Researcher: The target, a thiol-disulfide isomerase-like thioredoxin from Thermus, has this sequence: MVLDPSVWASGLARSPGTPLAFVLALVEDWCPDCQQAIPVLAKAAGERARFFLRDQNPHLREAYRLGEKRIVPTFVFLDGGFRELARWYGRAGLPPGGPGEVYHARFPQWAEAMREEWARLLNPP

The starting binder is this nanobody, numbered sequentially rather than by an antibody scheme: EVQLVESGGGLVQTGDSLRLSCAASGSIFDISAMAWFRQAPGKQRELVARVAANGDTKYADFAKVRFTISRDTAKQTVYLQMSSLRPEDTAVYYCAVLDQYDDYWGQGTQVTVSS

Where do they meet?

Modeller: The target offers a patch around Asp29, Trp30, Cys31 and Asp33, a charged helical surface bearing Arg54, Asp55 and Arg61, and a loop from Glu68 to Pro73. The nanobody meets the patch with all three CDR loops, and its CDR3 also reaches the other two regions. All structures and binding effects here are model predictions, so experiments might show something different.

Researcher: Assess whether editing the binder's Asp103 to Trp damages binding.

Modeller: It does; predicted binding suffers badly. In CDR3, Asp103 forms a salt bridge with target Arg61. Trp removes the charge and adds a bulky ring, either of which might be why the design has no reliable pose.

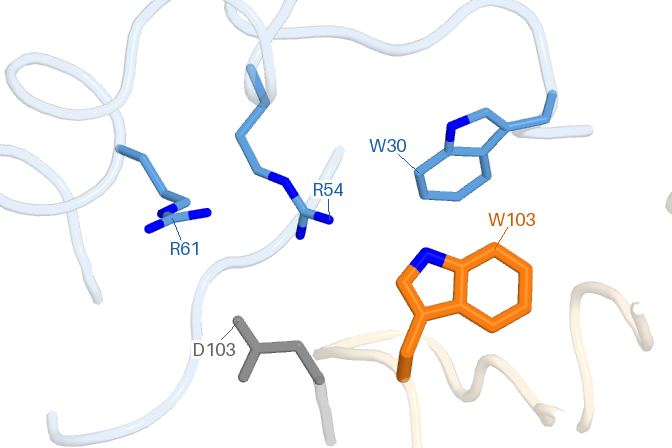
Asp103 to Trp near Trp30, Arg54 and Arg61, with the old side chain gray, the new one orange and target residues blue. Only one of the repeated predictions is pictured each time, with dashes for its possible hydrogen bonds; the text follows the consensus of the predictions, so the two can differ.

Researcher: Would you expect Lys58 to Tyr to destabilise the complex?

Modeller: Yes, the complex is predicted to be destabilised. This CDR2 lysine pairs with target Asp29 and rests against target Leu53. The Tyr design cannot be placed with confidence, possibly because a neutral ring cannot replace that salt bridge.

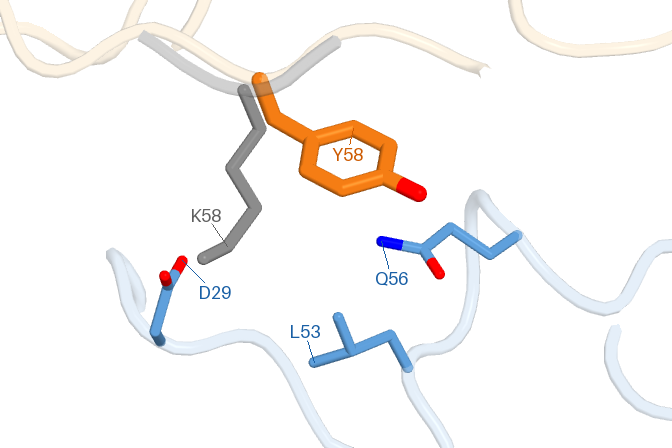
Lys58 to Tyr, with target Asp29, Leu53 and Gln56.

Researcher: Does Arg50 to Lys leave affinity intact?

Modeller: No, predicted affinity drops. Arg50, also in CDR2, bridges to target Asp29 and lies against target Trp30. Lys keeps the charge, yet its binding mode is uncertain, suggesting that arginine's reach or flat guanidinium group matters too.

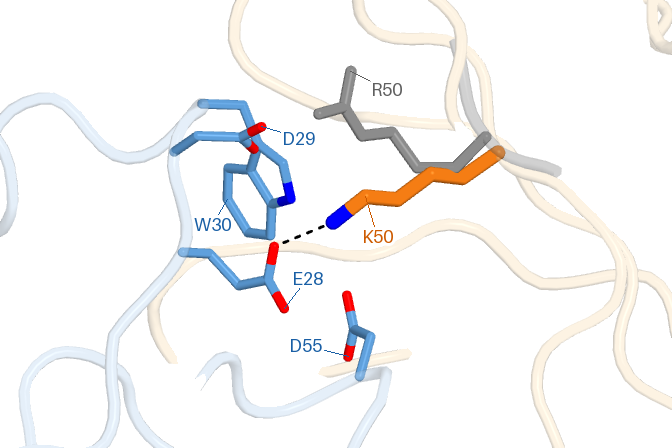
Arg50 to Lys, with target Glu28, Asp29, Trp30 and Asp55.

Researcher: If we swap in Leu98 to Gly, does the binder hold on any differently?

Modeller: Yes, its modelled hold weakens. Leu98, in CDR3, only grazes the target's Trp30, Arg54, Asp55 and Arg61. No dependable pose emerges with Gly, so leucine may fill space or shape the loop more than those light contacts suggest.

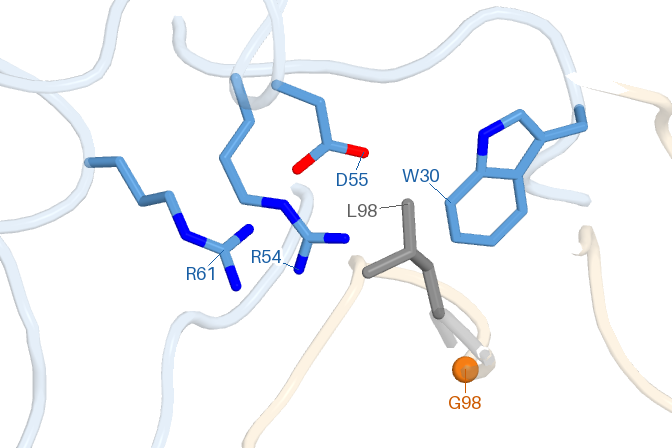
Leu98 to Gly laid onto the earlier design's pose, with target Trp30, Arg54, Asp55 and Arg61.

Researcher: Does the binder bind better with Leu98 to Met?

Modeller: No, worse, by prediction. Met is hydrophobic and similar in size, but unbranched and more flexible. Its design settles into no convincing pose, so hydrophobicity alone seems insufficient here.

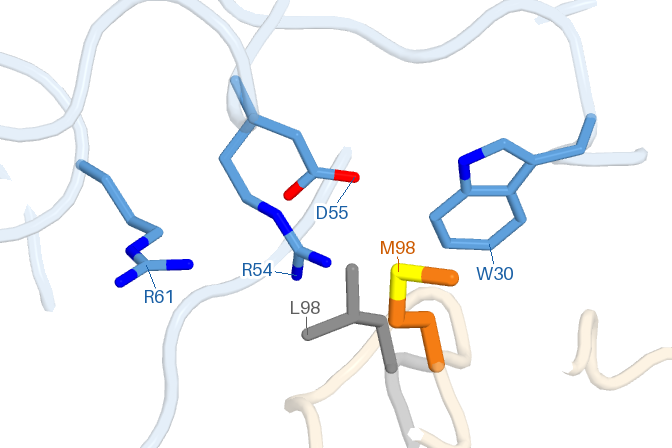
Leu98 to Met, with target Trp30, Arg54, Asp55 and Arg61.

Researcher: Suppose Leu98 to Phe were present. Would this be a poorer binder?

Modeller: Yes, it is expected to be poorer. A larger ring could in principle tighten leucine's loose contacts, but the placement becomes unreliable. The space may not suit a rigid, flat side chain.

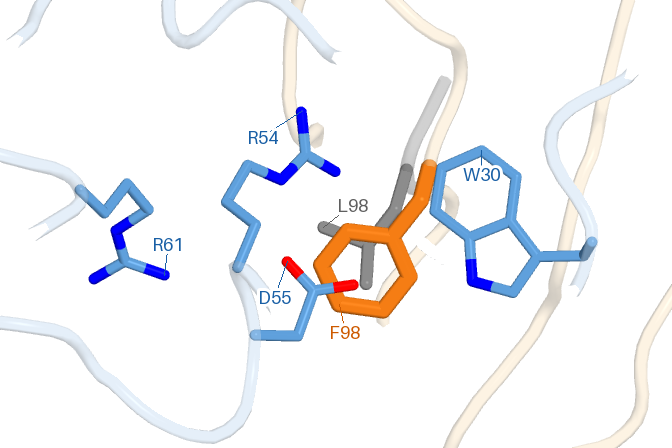
Leu98 to Phe, with target Trp30, Arg54, Asp55 and Arg61.

Researcher: Assess whether Tyr101 to Lys damages binding.

Modeller: It doesn't; predicted binding is about level. This CDR3 tyrosine leans on target Ile71 and hydrogen-bonds to target Arg91, whereas Lys merely brushes that area. Binder Asp103 gains a salt bridge with target Arg54, perhaps offsetting hydrogen bonds lost by binder Asp99 and Gln100. The parent sequence keeps Tyr.

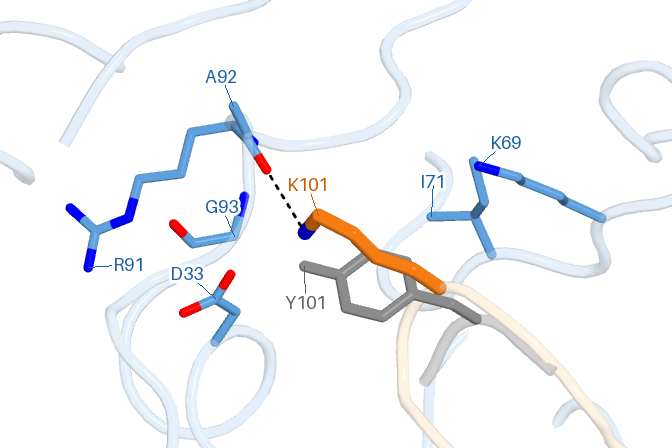
Tyr101 to Lys, with target Lys69, Ile71, Arg91 and Ala92.

Researcher: Would you expect Gln100 to Ile to destabilise the complex?

Modeller: Yes, severely, in the prediction. From CDR3, Gln100 nestles against the target's Cys31, Asp33 and Val72. It hydrogen-bonds to Asp33 and grips Val72's backbone with both its side chain and its own backbone. Ile lacks the amide for those side-chain bonds, which may explain why no trustworthy pose remains.

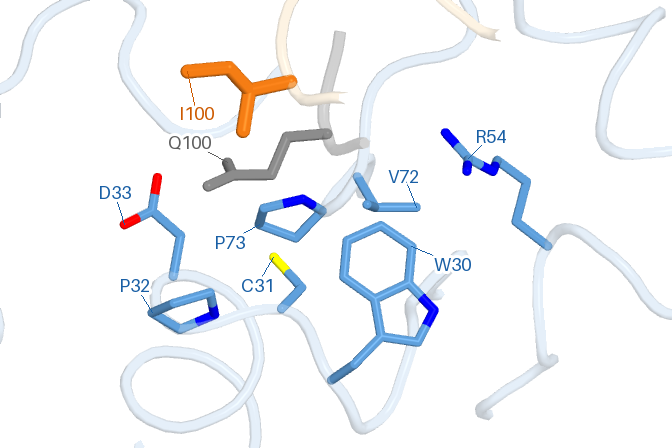
Gln100 to Ile laid onto the earlier design's pose, with target Cys31, Asp33 and Val72.

Researcher: Does Ala33 to Val leave affinity intact?

Modeller: Predicted affinity actually increases. Both residues sit against target Trp30 from CDR1, and valine's extra methyl groups plausibly cover the indole ring better. This design becomes the parent sequence.

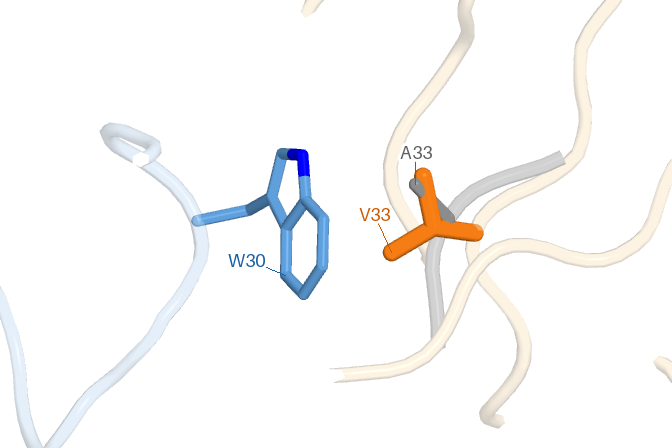
Ala33 to Val beside target Trp30.

Researcher: If we swap Leu98 to Met in this parent sequence, does its hold change?

Modeller: Yes, the computed hold is much weaker. Leu98 now rests against target Asp55, while Met again leaves the pose unresolved. Val33 does not make the flexible replacement acceptable.

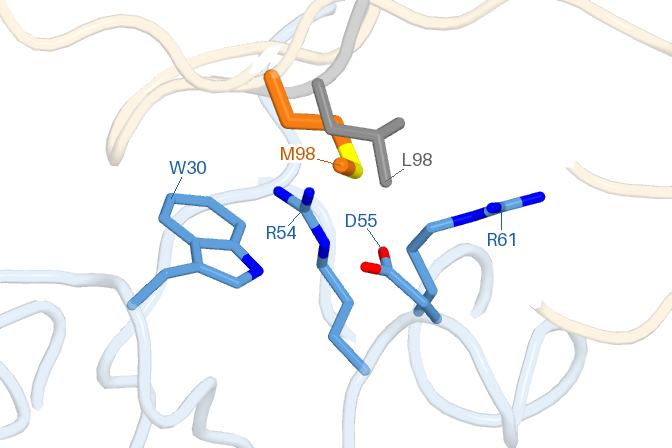
Leu98 to Met, with target Trp30, Arg54, Asp55 and Arg61.

Researcher: Does the binder bind better with Asp99 to Met?

Modeller: No, it is predicted to bind worse. This CDR3 position hydrogen-bonds to target Arg54 through its backbone, which Met preserves. However, binder Lys58 leaves target Leu53, and binder Tyr101 loses the backbone bond to target Arg70 that it makes in the parent sequence. The effect may therefore be indirect.

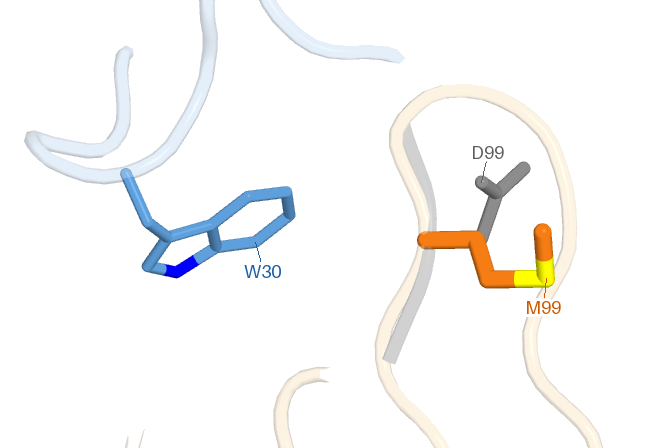
Asp99 to Met near target Trp30.

Researcher: Suppose Tyr101 to Ile were present. Would binding be poorer?

Modeller: Yes, poorer in the model. Ile keeps the backbone bond to target Arg70 but trades contact with target Ile71 for Lys69 and Ala92. Since Lys was tolerated earlier, the ring seems dispensable; isoleucine's branching may fit poorly, though the contacts don't settle it.

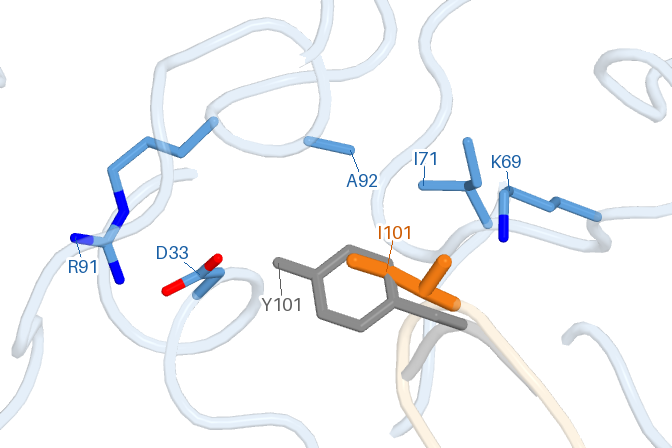
Tyr101 to Ile, with target Lys69, Ile71, Arg91 and Ala92.

Researcher: Assess whether Gln100 to Met damages binding.

Modeller: It does; computed binding falls steeply. Met resembles glutamine in length but cannot reproduce its side-chain bonds to target Asp33 and Val72. With no credible pose for this design either, filling the space appears not to be enough.

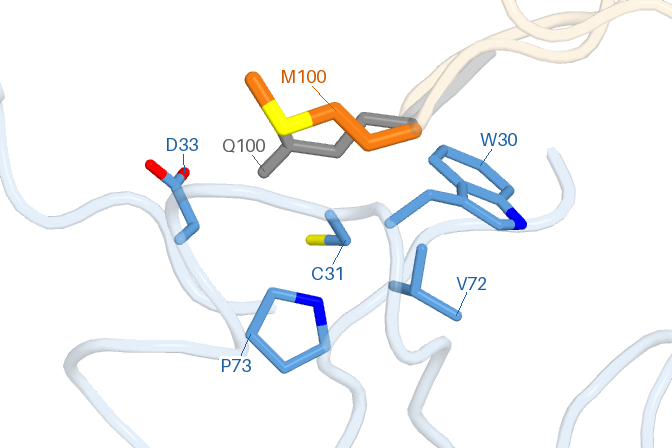
Gln100 to Met, with target Cys31, Asp33 and Val72.

Researcher: Would you expect Leu98 to Tyr to destabilise the complex?

Modeller: Yes, predicted stability drops. Tyr keeps the contact with target Asp55, adds a hydrogen bond to it and reaches target Trp30. But binder Asp99, Gln100 and Tyr101 lose hydrogen bonds to target Arg54, Val72 and Arg70, respectively. The local gain seems to cost the rest of CDR3 its fit.

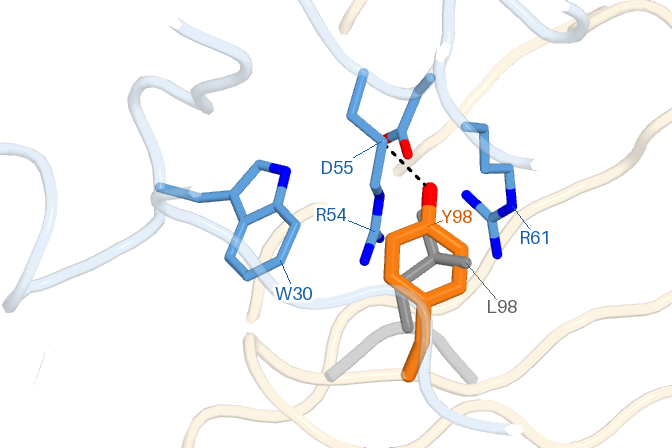
Leu98 to Tyr, with target Trp30, Arg54, Asp55 and Arg61.

Researcher: Does Asp103 to Glu leave affinity intact?

Modeller: No, predicted affinity drops sharply. In the parent sequence, Asp103 bridges to target Arg54 and Arg61. Glu carries the same charge yet gives no well-defined pose. Together with Trp, that points to limited room.

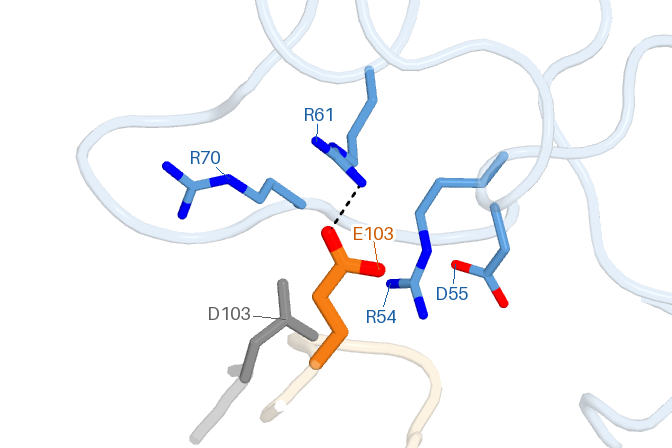
Asp103 to Glu, with target Arg54, Asp55, Arg61 and Arg70.

Researcher: If we swap in Gln100 to Phe, does the binder hold on differently?

Modeller: Yes, it is expected to lose much of its hold. Phe puts a bulky, nonpolar ring where the amide bonds to target Asp33 and Val72, and the docking becomes uncertain. Like Ile and Met, it probably leaves those polar partners unsatisfied.

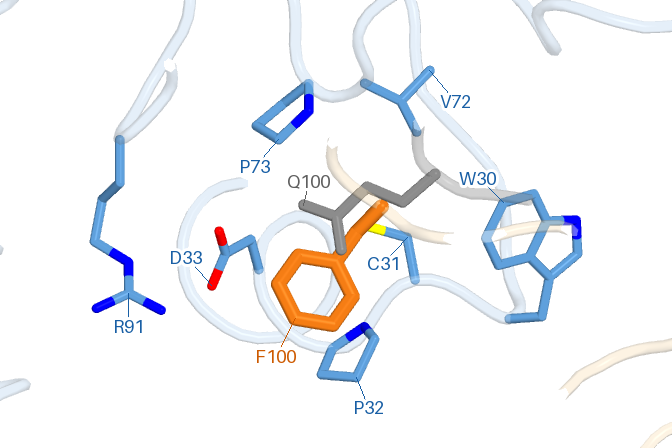
Gln100 to Phe, with target Cys31, Asp33, Val72 and Pro73.

Researcher: Does the binder bind better with Leu98 to Glu?

Modeller: No, predicted binding is far worse. Leucine lies against target Asp55, so Glu could bring like charges together, although there is no firm pose to confirm it. Neutral replacements also lose, so leucine's shape probably matters as well.

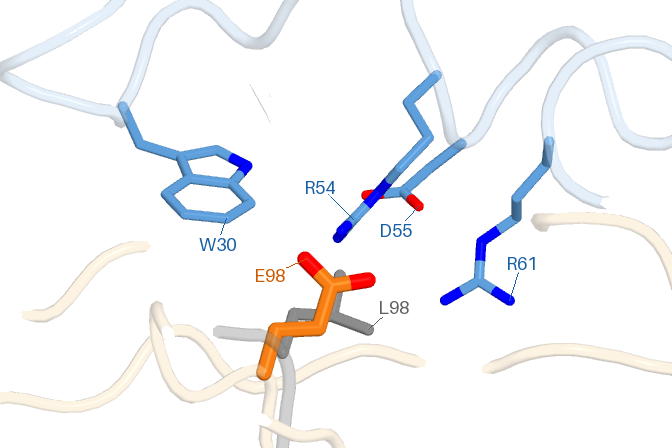
Leu98 to Glu laid onto the earlier design's pose, with target Trp30, Arg54, Asp55 and Arg61.

Researcher: Suppose Val33 to Leu were present. Would this be a poorer binder?

Modeller: No, it is predicted to be about as good. Leu still meets target Trp30. Elsewhere, binder framework residue Gln44 lets go of target Pro58 and His59, while binder Asp103 presses against target Arg54 and Arg61 and nears the like-charged Asp55. The parent sequence keeps Val.

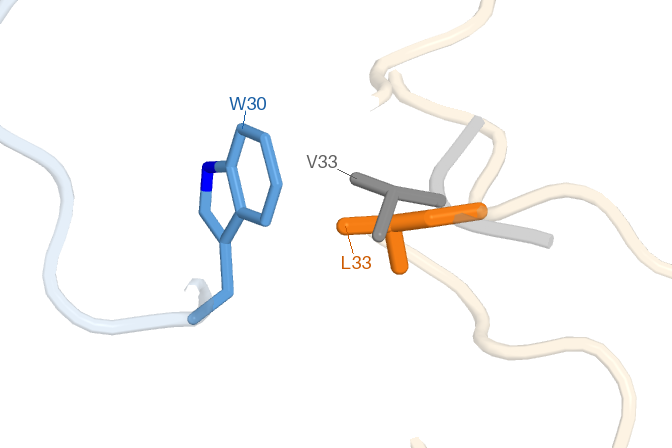
Val33 to Leu beside target Trp30.

Researcher: Assess whether Asp103 to Ser damages binding.

Modeller: It doesn't; predicted binding improves greatly. Ser gives up the salt bridges but hydrogen-bonds to target Asp55 and Arg61, also engaging Arg61 through its backbone. Binder Asp102 gains a salt bridge with Arg61, a backbone bond to target Arg54 and contact with target Arg70, while binder Gln44 loses its contacts. A small, neutral hydroxyl plausibly avoids both crowding and repulsion from Asp55. This edit is carried forward.

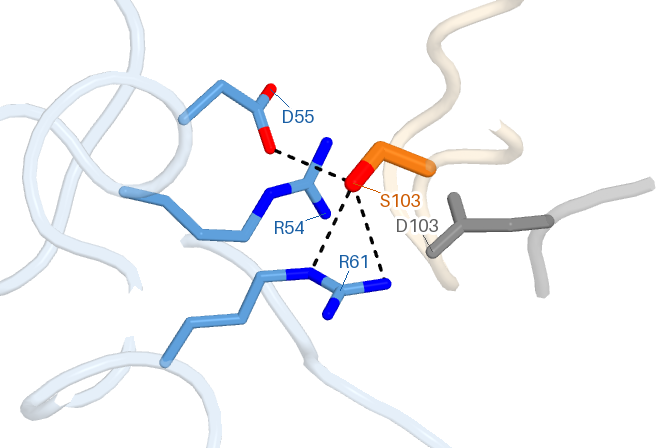
Asp103 to Ser, with target Arg54, Asp55 and Arg61.

Researcher: Which design is best overall?

Modeller: The one combining Ala33 to Val with Asp103 to Ser: EVQLVESGGGLVQTGDSLRLSCAASGSIFDISVMAWFRQAPGKQRELVARVAANGDTKYADFAKVRFTISRDTAKQTVYLQMSSLRPEDTAVYYCAVLDQYDSYWGQGTQVTVSS

It is predicted to bind far better than the starting nanobody, with moderate confidence in its interface.

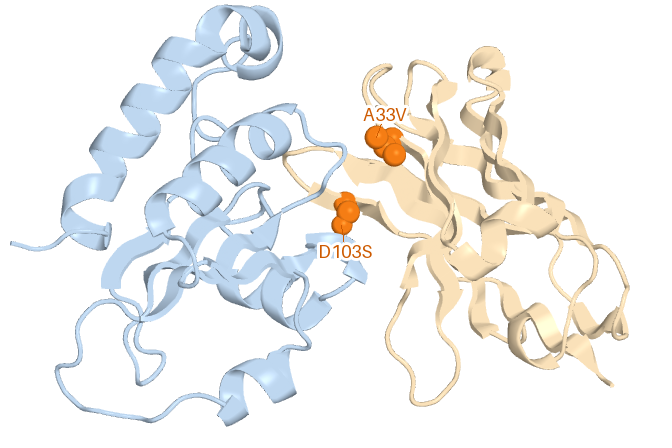
The whole final complex, with the target pale blue, the binder pale orange and side chains that differ from the start as orange spheres.

Researcher: What does this target want from a binder?

Modeller: The predictions favor covering target Trp30 with a modest aliphatic side chain, Val or Leu, at binder position 33, and pairing target Asp29 with binder Arg50 and Lys58. In CDR3 they favor Leu98 beside Trp30, and the amide of Gln100 bonding to target Asp33 and Val72. Binder Asp99 and Tyr101 supply backbone bonds to target Arg54 and Arg70, with Lys tolerated at 101 in the starting design. On the charged surface, they favor binder Asp102 pairing with target Arg61 and Arg70, alongside a small, neutral hydrogen-bonding residue at 103.

They disfavor larger side chains at 103, nonpolar ones at 100, Met at 99, Ile at 101 and every replacement tried at 50, 58 and 98. Keeping a charge or adding a local contact is not enough if the surrounding fit suffers.